Binder design against a methyltransferase domain-containing protein from Gammaproteobacteria

Target sequence: MLQRFFPQATIAALDSSEDMIEKAQQRLPHVRFDVGSIQDWMPNEHYDLILANASLQWVPNHQQLYPHLMQQLSPTGALAVQTPDNLGEPAHELLKELATSTQWRSQLSAVERLPRANAEWYFELLSAHSSQVTIWRTCYFHHLKGGIDDVVDWFRGSALRPYLLQLSERDQVQFLTQYKQMLQDAYRVLDDGSVLLPFPRLFINALR

Starting minibinder: QPPSFVLDFDDPVEAFIANALRRFLAYNGAKNKEYNAFFIWSFDDDDDDDDEGVYPARVTIDEDDGDIRIEIERF

The two are predicted to dock like this:
């Protein structure tokens, strides 16, 4: 896995890390709320690498957060961030359209989603704190064997959740039925009944 | 010693870690050195479950006779 990006490297993990992984996993349930408090994070040491995977989209105020993370790096350290970049995809656009429709807006108008800035915004922000900034975007295609029903289920625990929490069980069923109908026009169902769900991600590497 | 743990490397996570390390090493050079890392993590995650977390890690980079060994140890 790492070797296909480092063809002359031998990749190994230390055996003693099983005990350390178990201890770290025990701390993950107790420390997972640090993502919400990462803006106030003041470690006792500087880090050579800060790796944020699919996590900072839940933290507000990136204008302050990203420079703060850069300040925690050692003098030649790196910040690497990966976030979903799918707010322009049909699943999100149609959800916004449905939630703001005349039928639903009175119940759903107070639901807020954190905005996600574009690559240019992050490049300008981080360039003020970095010697180099590299940004790229990769679109992954998730093979959803259950077709459109699996697209709905994919977003039920994420994008749909803030809206569904505002609705009665009966209204949830109606909302999801309408959402599914809209998705059927936007995503091609393959001959075997499956869907390939495009899921673009934004990658940022900032070197101090 | 044979490896005894595997980071959760699906396609986006695997690409993320590999690219971060490649760029860091290009910037700093391959060295016989340990590096402090800090992971801010949400496993697999479009679905908002409770697998999120924050943990420190150590990255050891050893270069020997043109071969580069990279070891990642999570706490």
């Amino acid at each position: 896995m790492l070797q296909r990006f480092f063809p002359q490297a031998t990749i190994a993990a230390l055996d003693s890390s099983e005990d350390m992984i178990e201890k770290a996993q025990q701390r993950l349930p107790h420390v997972r709320f640090d993502v919400g408090s990462i803006q106030d994070w003041m470690p006792n040491e500087h880090y050579d690498l800060i790796l944020a995977n699919a996590s900072l989209q839940w933290v507000p105020n990136h204008q302050q957060l990203y420079p703060h993370l850069m300040q925690q790096l050692s003098p030649t350290g790196a910040l690497a961030v990966q976030t979903p970049d799918n707010l322009g995809e049909p699943a999100h656009e149609l959800l916004k359209e449905l939630a703001t429709s005349t039928q639903w807006r009175s119940q759903l108008s107070a639901v807020e989603r954190l905005p996600r800035a574009n690559a240019e915004w992050y490049f300008e922000l981080l360039s003020a704190h970095s010697s180099q900034v590299t940004i790229w975007r990769t679109c992954y295609f998730h093979h959803l064997k259950g077709g459109i029903d699996d697209v709905v289920d994919w977003f039920r625990g994420s994008a749909l959740r803030p809206y569904l929490l505002q609705l009665s069980e009966r209204d949830q069923v109606q909302f999801l039925t309408q959402y599914k109908q809209m998705l059927q026009d936007a995503y091609r169902v393959l001959d075997d009944g499956s869907v390939l769900l495009p899921f673009p991600r934004l990658f940022i590497n900032a070197l101090r | 010693q044979p490896p005894s743990f595997v980071l959760d490397f699906d396609d986006p996570v695997e690409a993320f870690i590999a690219n971060a390390l490649r760029r860091f090493l290009a910037y700093n050079g391959a060295k016989n050195k340990e590096y402090n890392a800090f992971f801010i993590w949400s496993f697999d995650d479009d679905d908002d479950d409770d697998d999120e977390g924050v943990y420190p890690a150590r990255v050891t980079i050893d270069e020997d006779d043109g071969d580069i060994r990279i070891e990642i140890e999570r706490f």

Every structure and outcome described here was predicted by computation, and none was measured.

1. Taken together, A to I at position 18, D to A at 48 and V to A at 54 appeared binding-neutral in the prediction. Binder A18 had rested on target F5, whereas I18 only grazed target L14. As the binder shifted, A54 settled against target F33, and position 48 had no stable partner in either form. The starting design remained the incumbent.

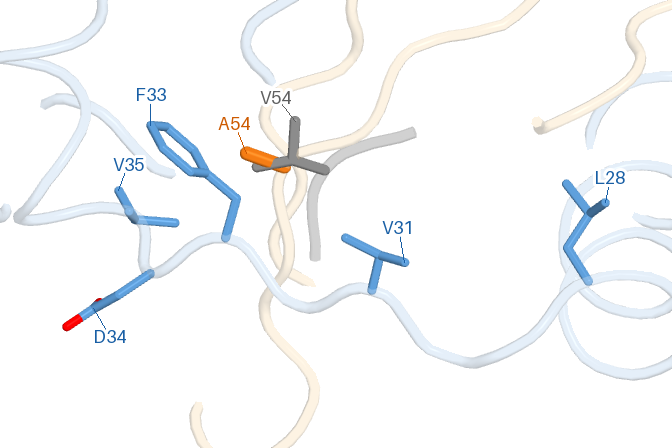
V to A at position 54 with target V31, F33 and V35; old side chains are gray, new ones orange and target residues blue. These views use one predicted model apiece and draw its polar contacts as dashes; some don't hold up in repeat predictions, and the text doesn't count them.

2. The predicted outcome of A to E at position 37, E to P at 73 and F to L at 75 was a large loss. Binder A37 had lain against target L49, and E73 and F75 against target M20. The variant could not be placed reliably, but a charge beside leucine and a proline in a strand were both plausible liabilities.

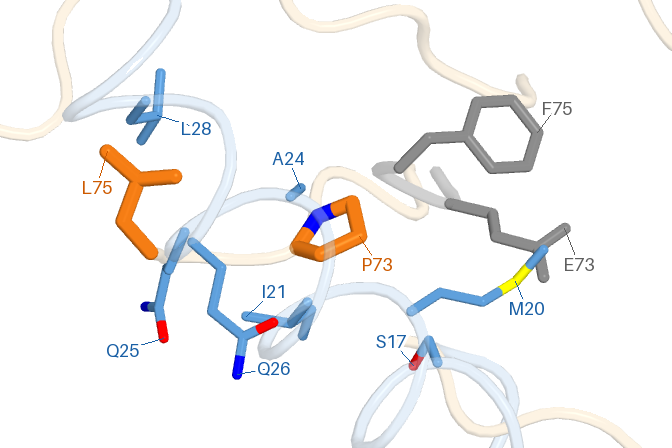
F to L at 75 and E to P at 73, overlaid on the earlier pose, with target M20 and A24.

3. D to I at position 50, I to E at 70 and E to M at 73 left the modelled hold looser than the incumbent's. Binder D50 had formed a salt bridge with target R32, I70 had touched target F6 and paired backbones with target T10, and E73 had met target M20. No dependable pose emerged, though losing the bridge or the hydrophobic isoleucine may have mattered.

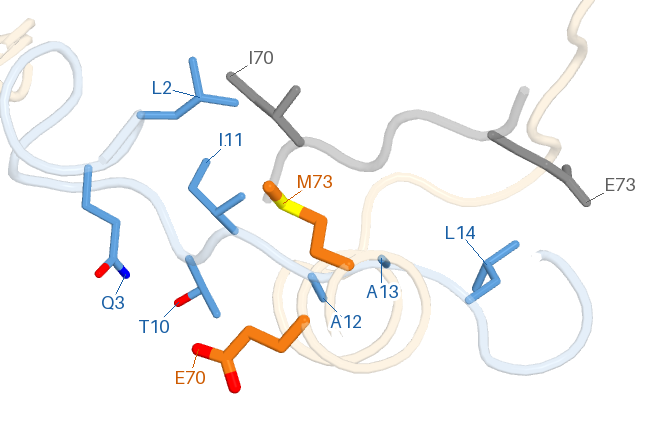
I to E at 70 and E to M at 73, overlaid on the earlier pose, with target T10, I11 and A12.

4. With N to R at position 36, F to M at 39 and F to L at 75, predicted affinity rose sharply. In the binder's first strand, R36 kept the backbone hydrogen bonds to target D48 and L49, and its long, positive side chain added a salt bridge to target E45. Binder M39 covered target L51 as phenylalanine had, while L75 let go of target M20. The bridge was an attractive explanation, but the pose also shifted and no mutation was tested alone. This design became the incumbent.

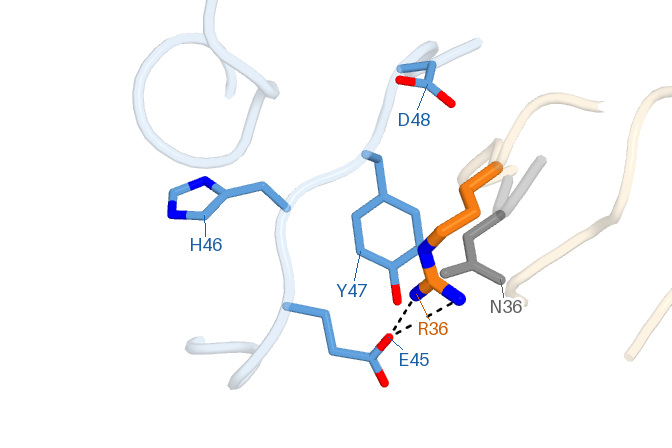
N to R at 36 with target E45, Y47 and D48.

5. Once A to Q at position 20, D to E at 48 and D to L at 50 were introduced, binding was expected to decrease greatly. Binder A20, in the first helix, had just reached target L51, A80 and N205, while the two loop aspartates had no lasting partners. The variant gave no trustworthy pose; glutamine was perhaps too large for the alanine's space.

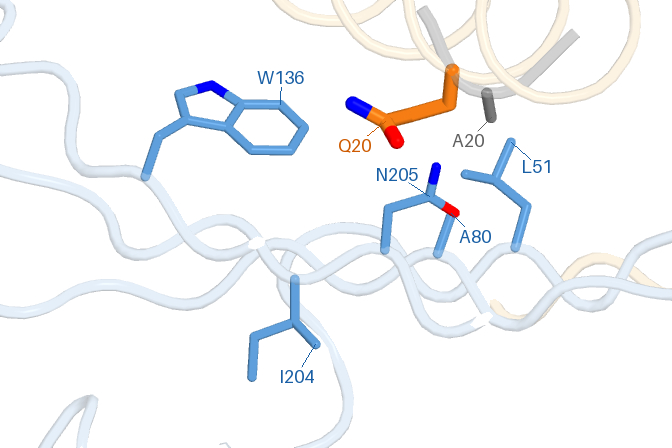
A to Q at 20 with target L51, A80 and N205.

6. Between the incumbent and a design with A to Y at position 20, F to Y at 24 and E to S at 52, the better predicted binder was the incumbent, by far. Binder Y20 reached target A80, W136 and F203 and hydrogen-bonded to the target I204 backbone. Binder Y24 bonded to the target D48 backbone, and S52 nearly lost target V31. However, binder F16 left target A52 and A80, suggesting that added bulk had unseated the helix.

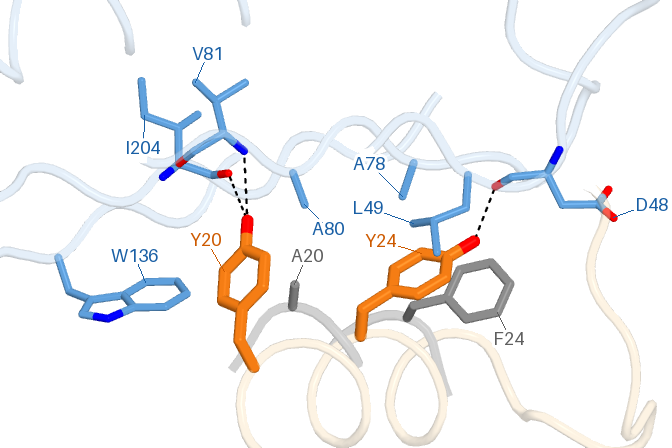
F to Y at 24 and A to Y at 20 with target D48, L49, A80, W136 and I204.

7. As a set, A to V at position 20, F to M at 24 and I to A at 40 appeared to disfavor predicted binding strongly. Binder V20 pressed on target A80, M24 lost target D48, and binder F16 again slipped off target A52. Binder A40 kept its backbone bonds but gave up target V35, I38, L56 and L69, probably leaving a hydrophobic hollow unfilled.

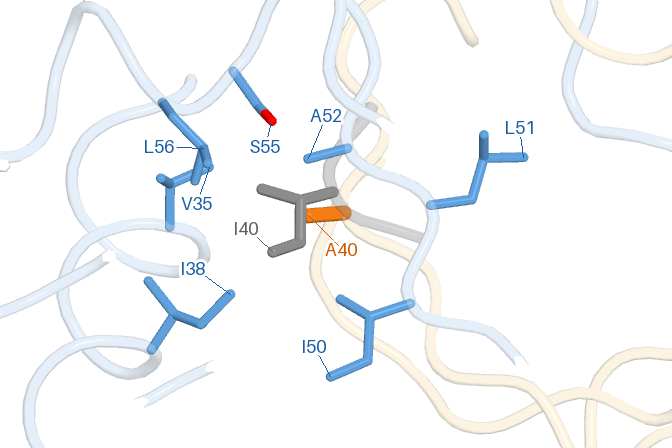
I to A at 40 with target V35, I38, A52 and L56.

8. The computed outcome of V to G at position 13, A to Y at 37 and I to L at 68 was a heavy loss. Binder V13 had brushed target N53, A37 had sat on target L49, and I68 had no regular partner. No reliable pose was found. Glycine could have weakened the helix, and the parallel with design 2 suggested little room at position 37.

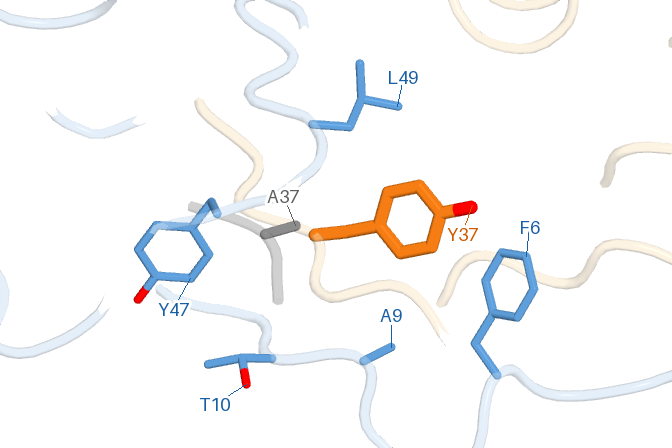
A to Y at 37 with target F6, Y47 and L49.

9. F to Y at position 24, D to E at 51 and E to L at 71 loosened the predicted hold. Of these binder positions, only 24 touched the target, where tyrosine kept D48 and L49 but exchanged A78 for G77. Nearby, binder Y27 and N28 lost contacts with target T76, and Y27 its bond to the target R208 backbone. The added hydroxyl may have displaced this end of the helix.

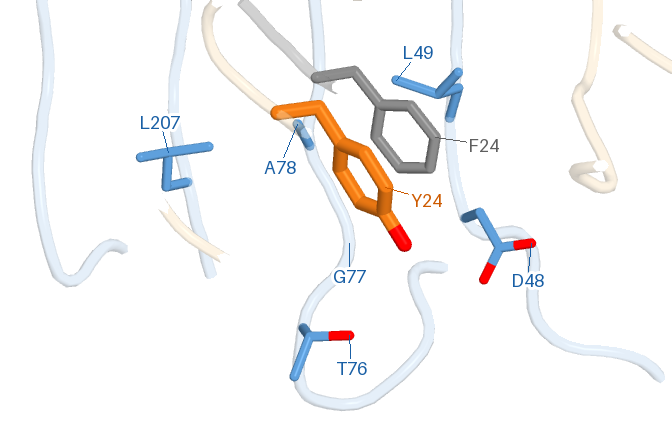
F to Y at 24 with target D48, L49, T76, G77 and A78.

10. With S to L at position 42, D to K at 48 and I to Y at 72, predicted affinity fell steeply. Binder S42 had bonded through its backbone to target N53 and rested on target S55, while the other two positions lacked stable contacts. The variant's placement was uncertain, but leucine may have suited this polar spot poorly.

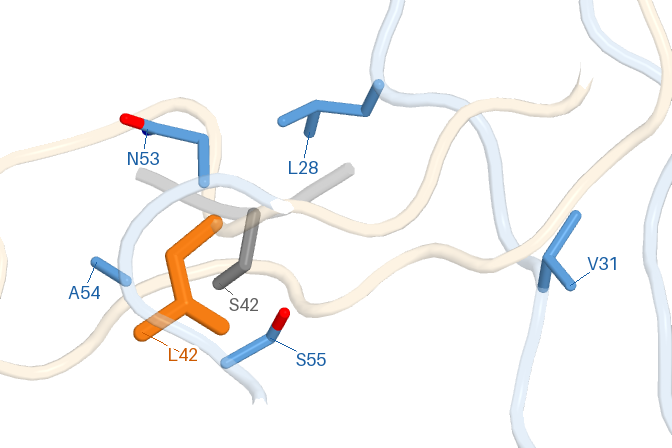
S to L at 42 with target N53, A54 and S55.

11. After F to I at position 9, D to L at 50 and D to R at 67, binding was expected to drop well below the incumbent's. Binder R67 gained target F5, and positions 9 and 50 stayed unengaged. In the shifted pose, binder R23 lost target T134 and Y27 lost target T76 and R208. The mutated residues' own contacts did not explain the decline.

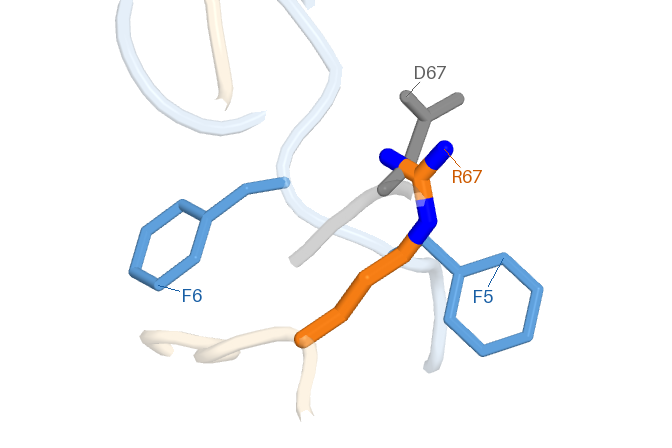
D to R at 67, with the old binder overlaid on the new pose, beside target F5 and F6.

12. Of the incumbent and a design with S to N at position 42, D to E at 48 and E to V at 52, the better predicted binder was the variant. Binder N42 retained the bonds to target N53 and added one to the target A54 backbone, a natural role for an amide. Binder E48, previously an unengaged aspartate, reached target W154, and V52 traded target V31 for F33 and S55, bringing a nonpolar group against an aromatic ring. Binder L7, R22 and L25 also gathered on target F6. Any of these could have contributed, and this design became the incumbent.

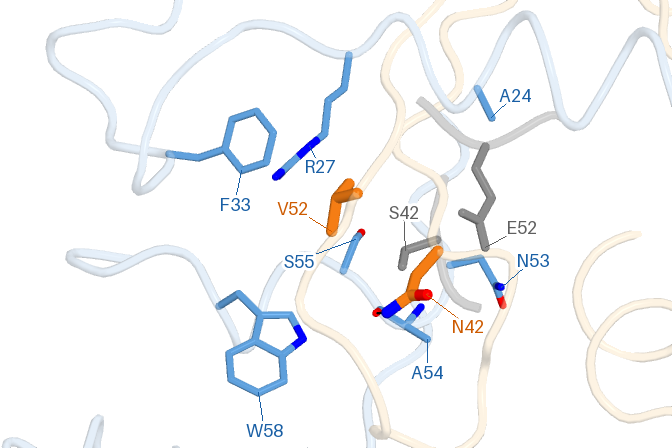
S to N at 42 and E to V at 52 with target F33, N53, A54 and S55.

13. In combination, F to L at position 9, W to L at 41 and D to A at 51 appeared to disfavor modelled binding. Binder W41 had covered target L51 and N53, which leucine scarcely reached, so the broad ring was probably useful. Binder L9 lost target A9, and position 51 stayed free of the target.

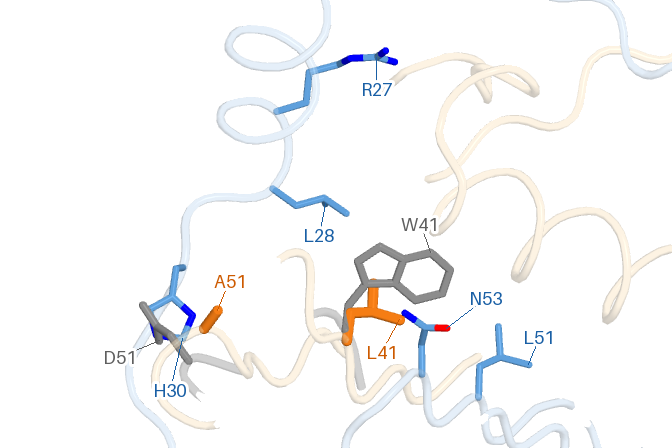
W to L at 41 and D to A at 51 with target R27, L28, L51 and N53.

14. The predicted outcome of F to K at position 9, Y to Q at 27 and V to F at 54 was essentially no change, and the incumbent stayed. Binder K9 lost target A9. Binder Q27 preserved the hydrogen bond to target S131 and the contact with L207 but released T76 and R208, while binder F54 added target L28 to F33 and W41. Either these changes offset each other or none mattered much.

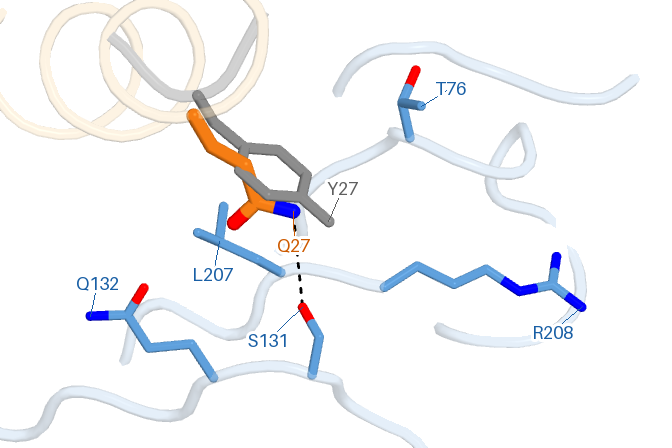
Y to Q at 27 with target T76, S131, L207 and R208.

15. F to M at position 5, Y to W at 35 and I to V at 40 left the predicted hold looser. Binder position 5 remained unengaged, and W35 met target D48 as tyrosine had. Binder V40 kept its backbone bonds and touched target I38 but lost W41 and L56, echoing design 7 and suggesting that isoleucine's length mattered.

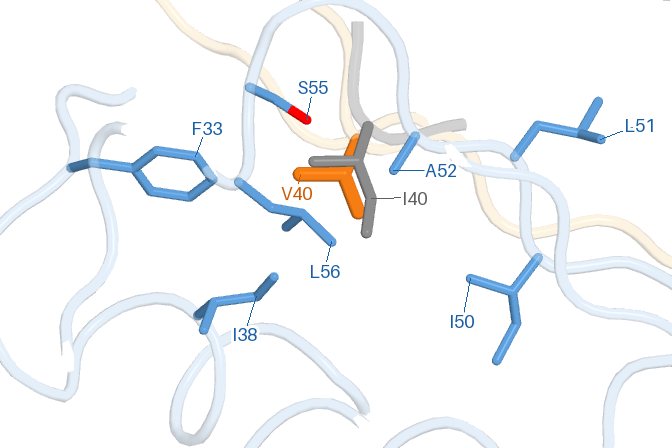
I to V at 40 with target I38, A52 and L56.

The best overall was design 12, which also carried the mutations of design 4 and was predicted, in a confident pose, to bind far better than the start.

Final sequence: QPPSFVLDFDDPVEAFIANALRRFLAYNGAKNKEYRAFMIWNFDDDDEDDDVGVYPARVTIDEDDGDIRIEIERL

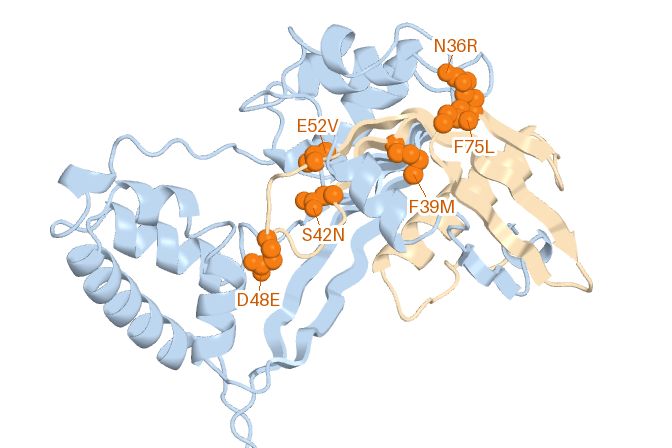
The whole final complex, with the target pale blue, the binder pale orange and side chains that differ from the start as orange spheres.

The predictions favored a binder strand, positions 36 to 42, pairing backbones with target D48 to N53. Its preferred side chains were arginine at 36 near target E45, alanine at 37, hydrophobic residues at 38 and 39, isoleucine at 40, tryptophan at 41 and a compact polar residue at 42. Alongside it, the favored helix laid F16 on target A80 and F203, kept position 20 small, and set F24 on target L49 and A78, with a hydrogen-bonding residue at 27 facing target S131. Valine at 52 and glutamate at 48 accompanied a gain, while position 54 tolerated small and large nonpolar residues.

The predictions argued against enlarging 20 or 37, shrinking 40 or 41, tyrosine at 24, and leucine at 42. Designs with a hydrophobic residue at 50 also fared poorly. Because mutations always came in groups, each of these preferences remained an inference.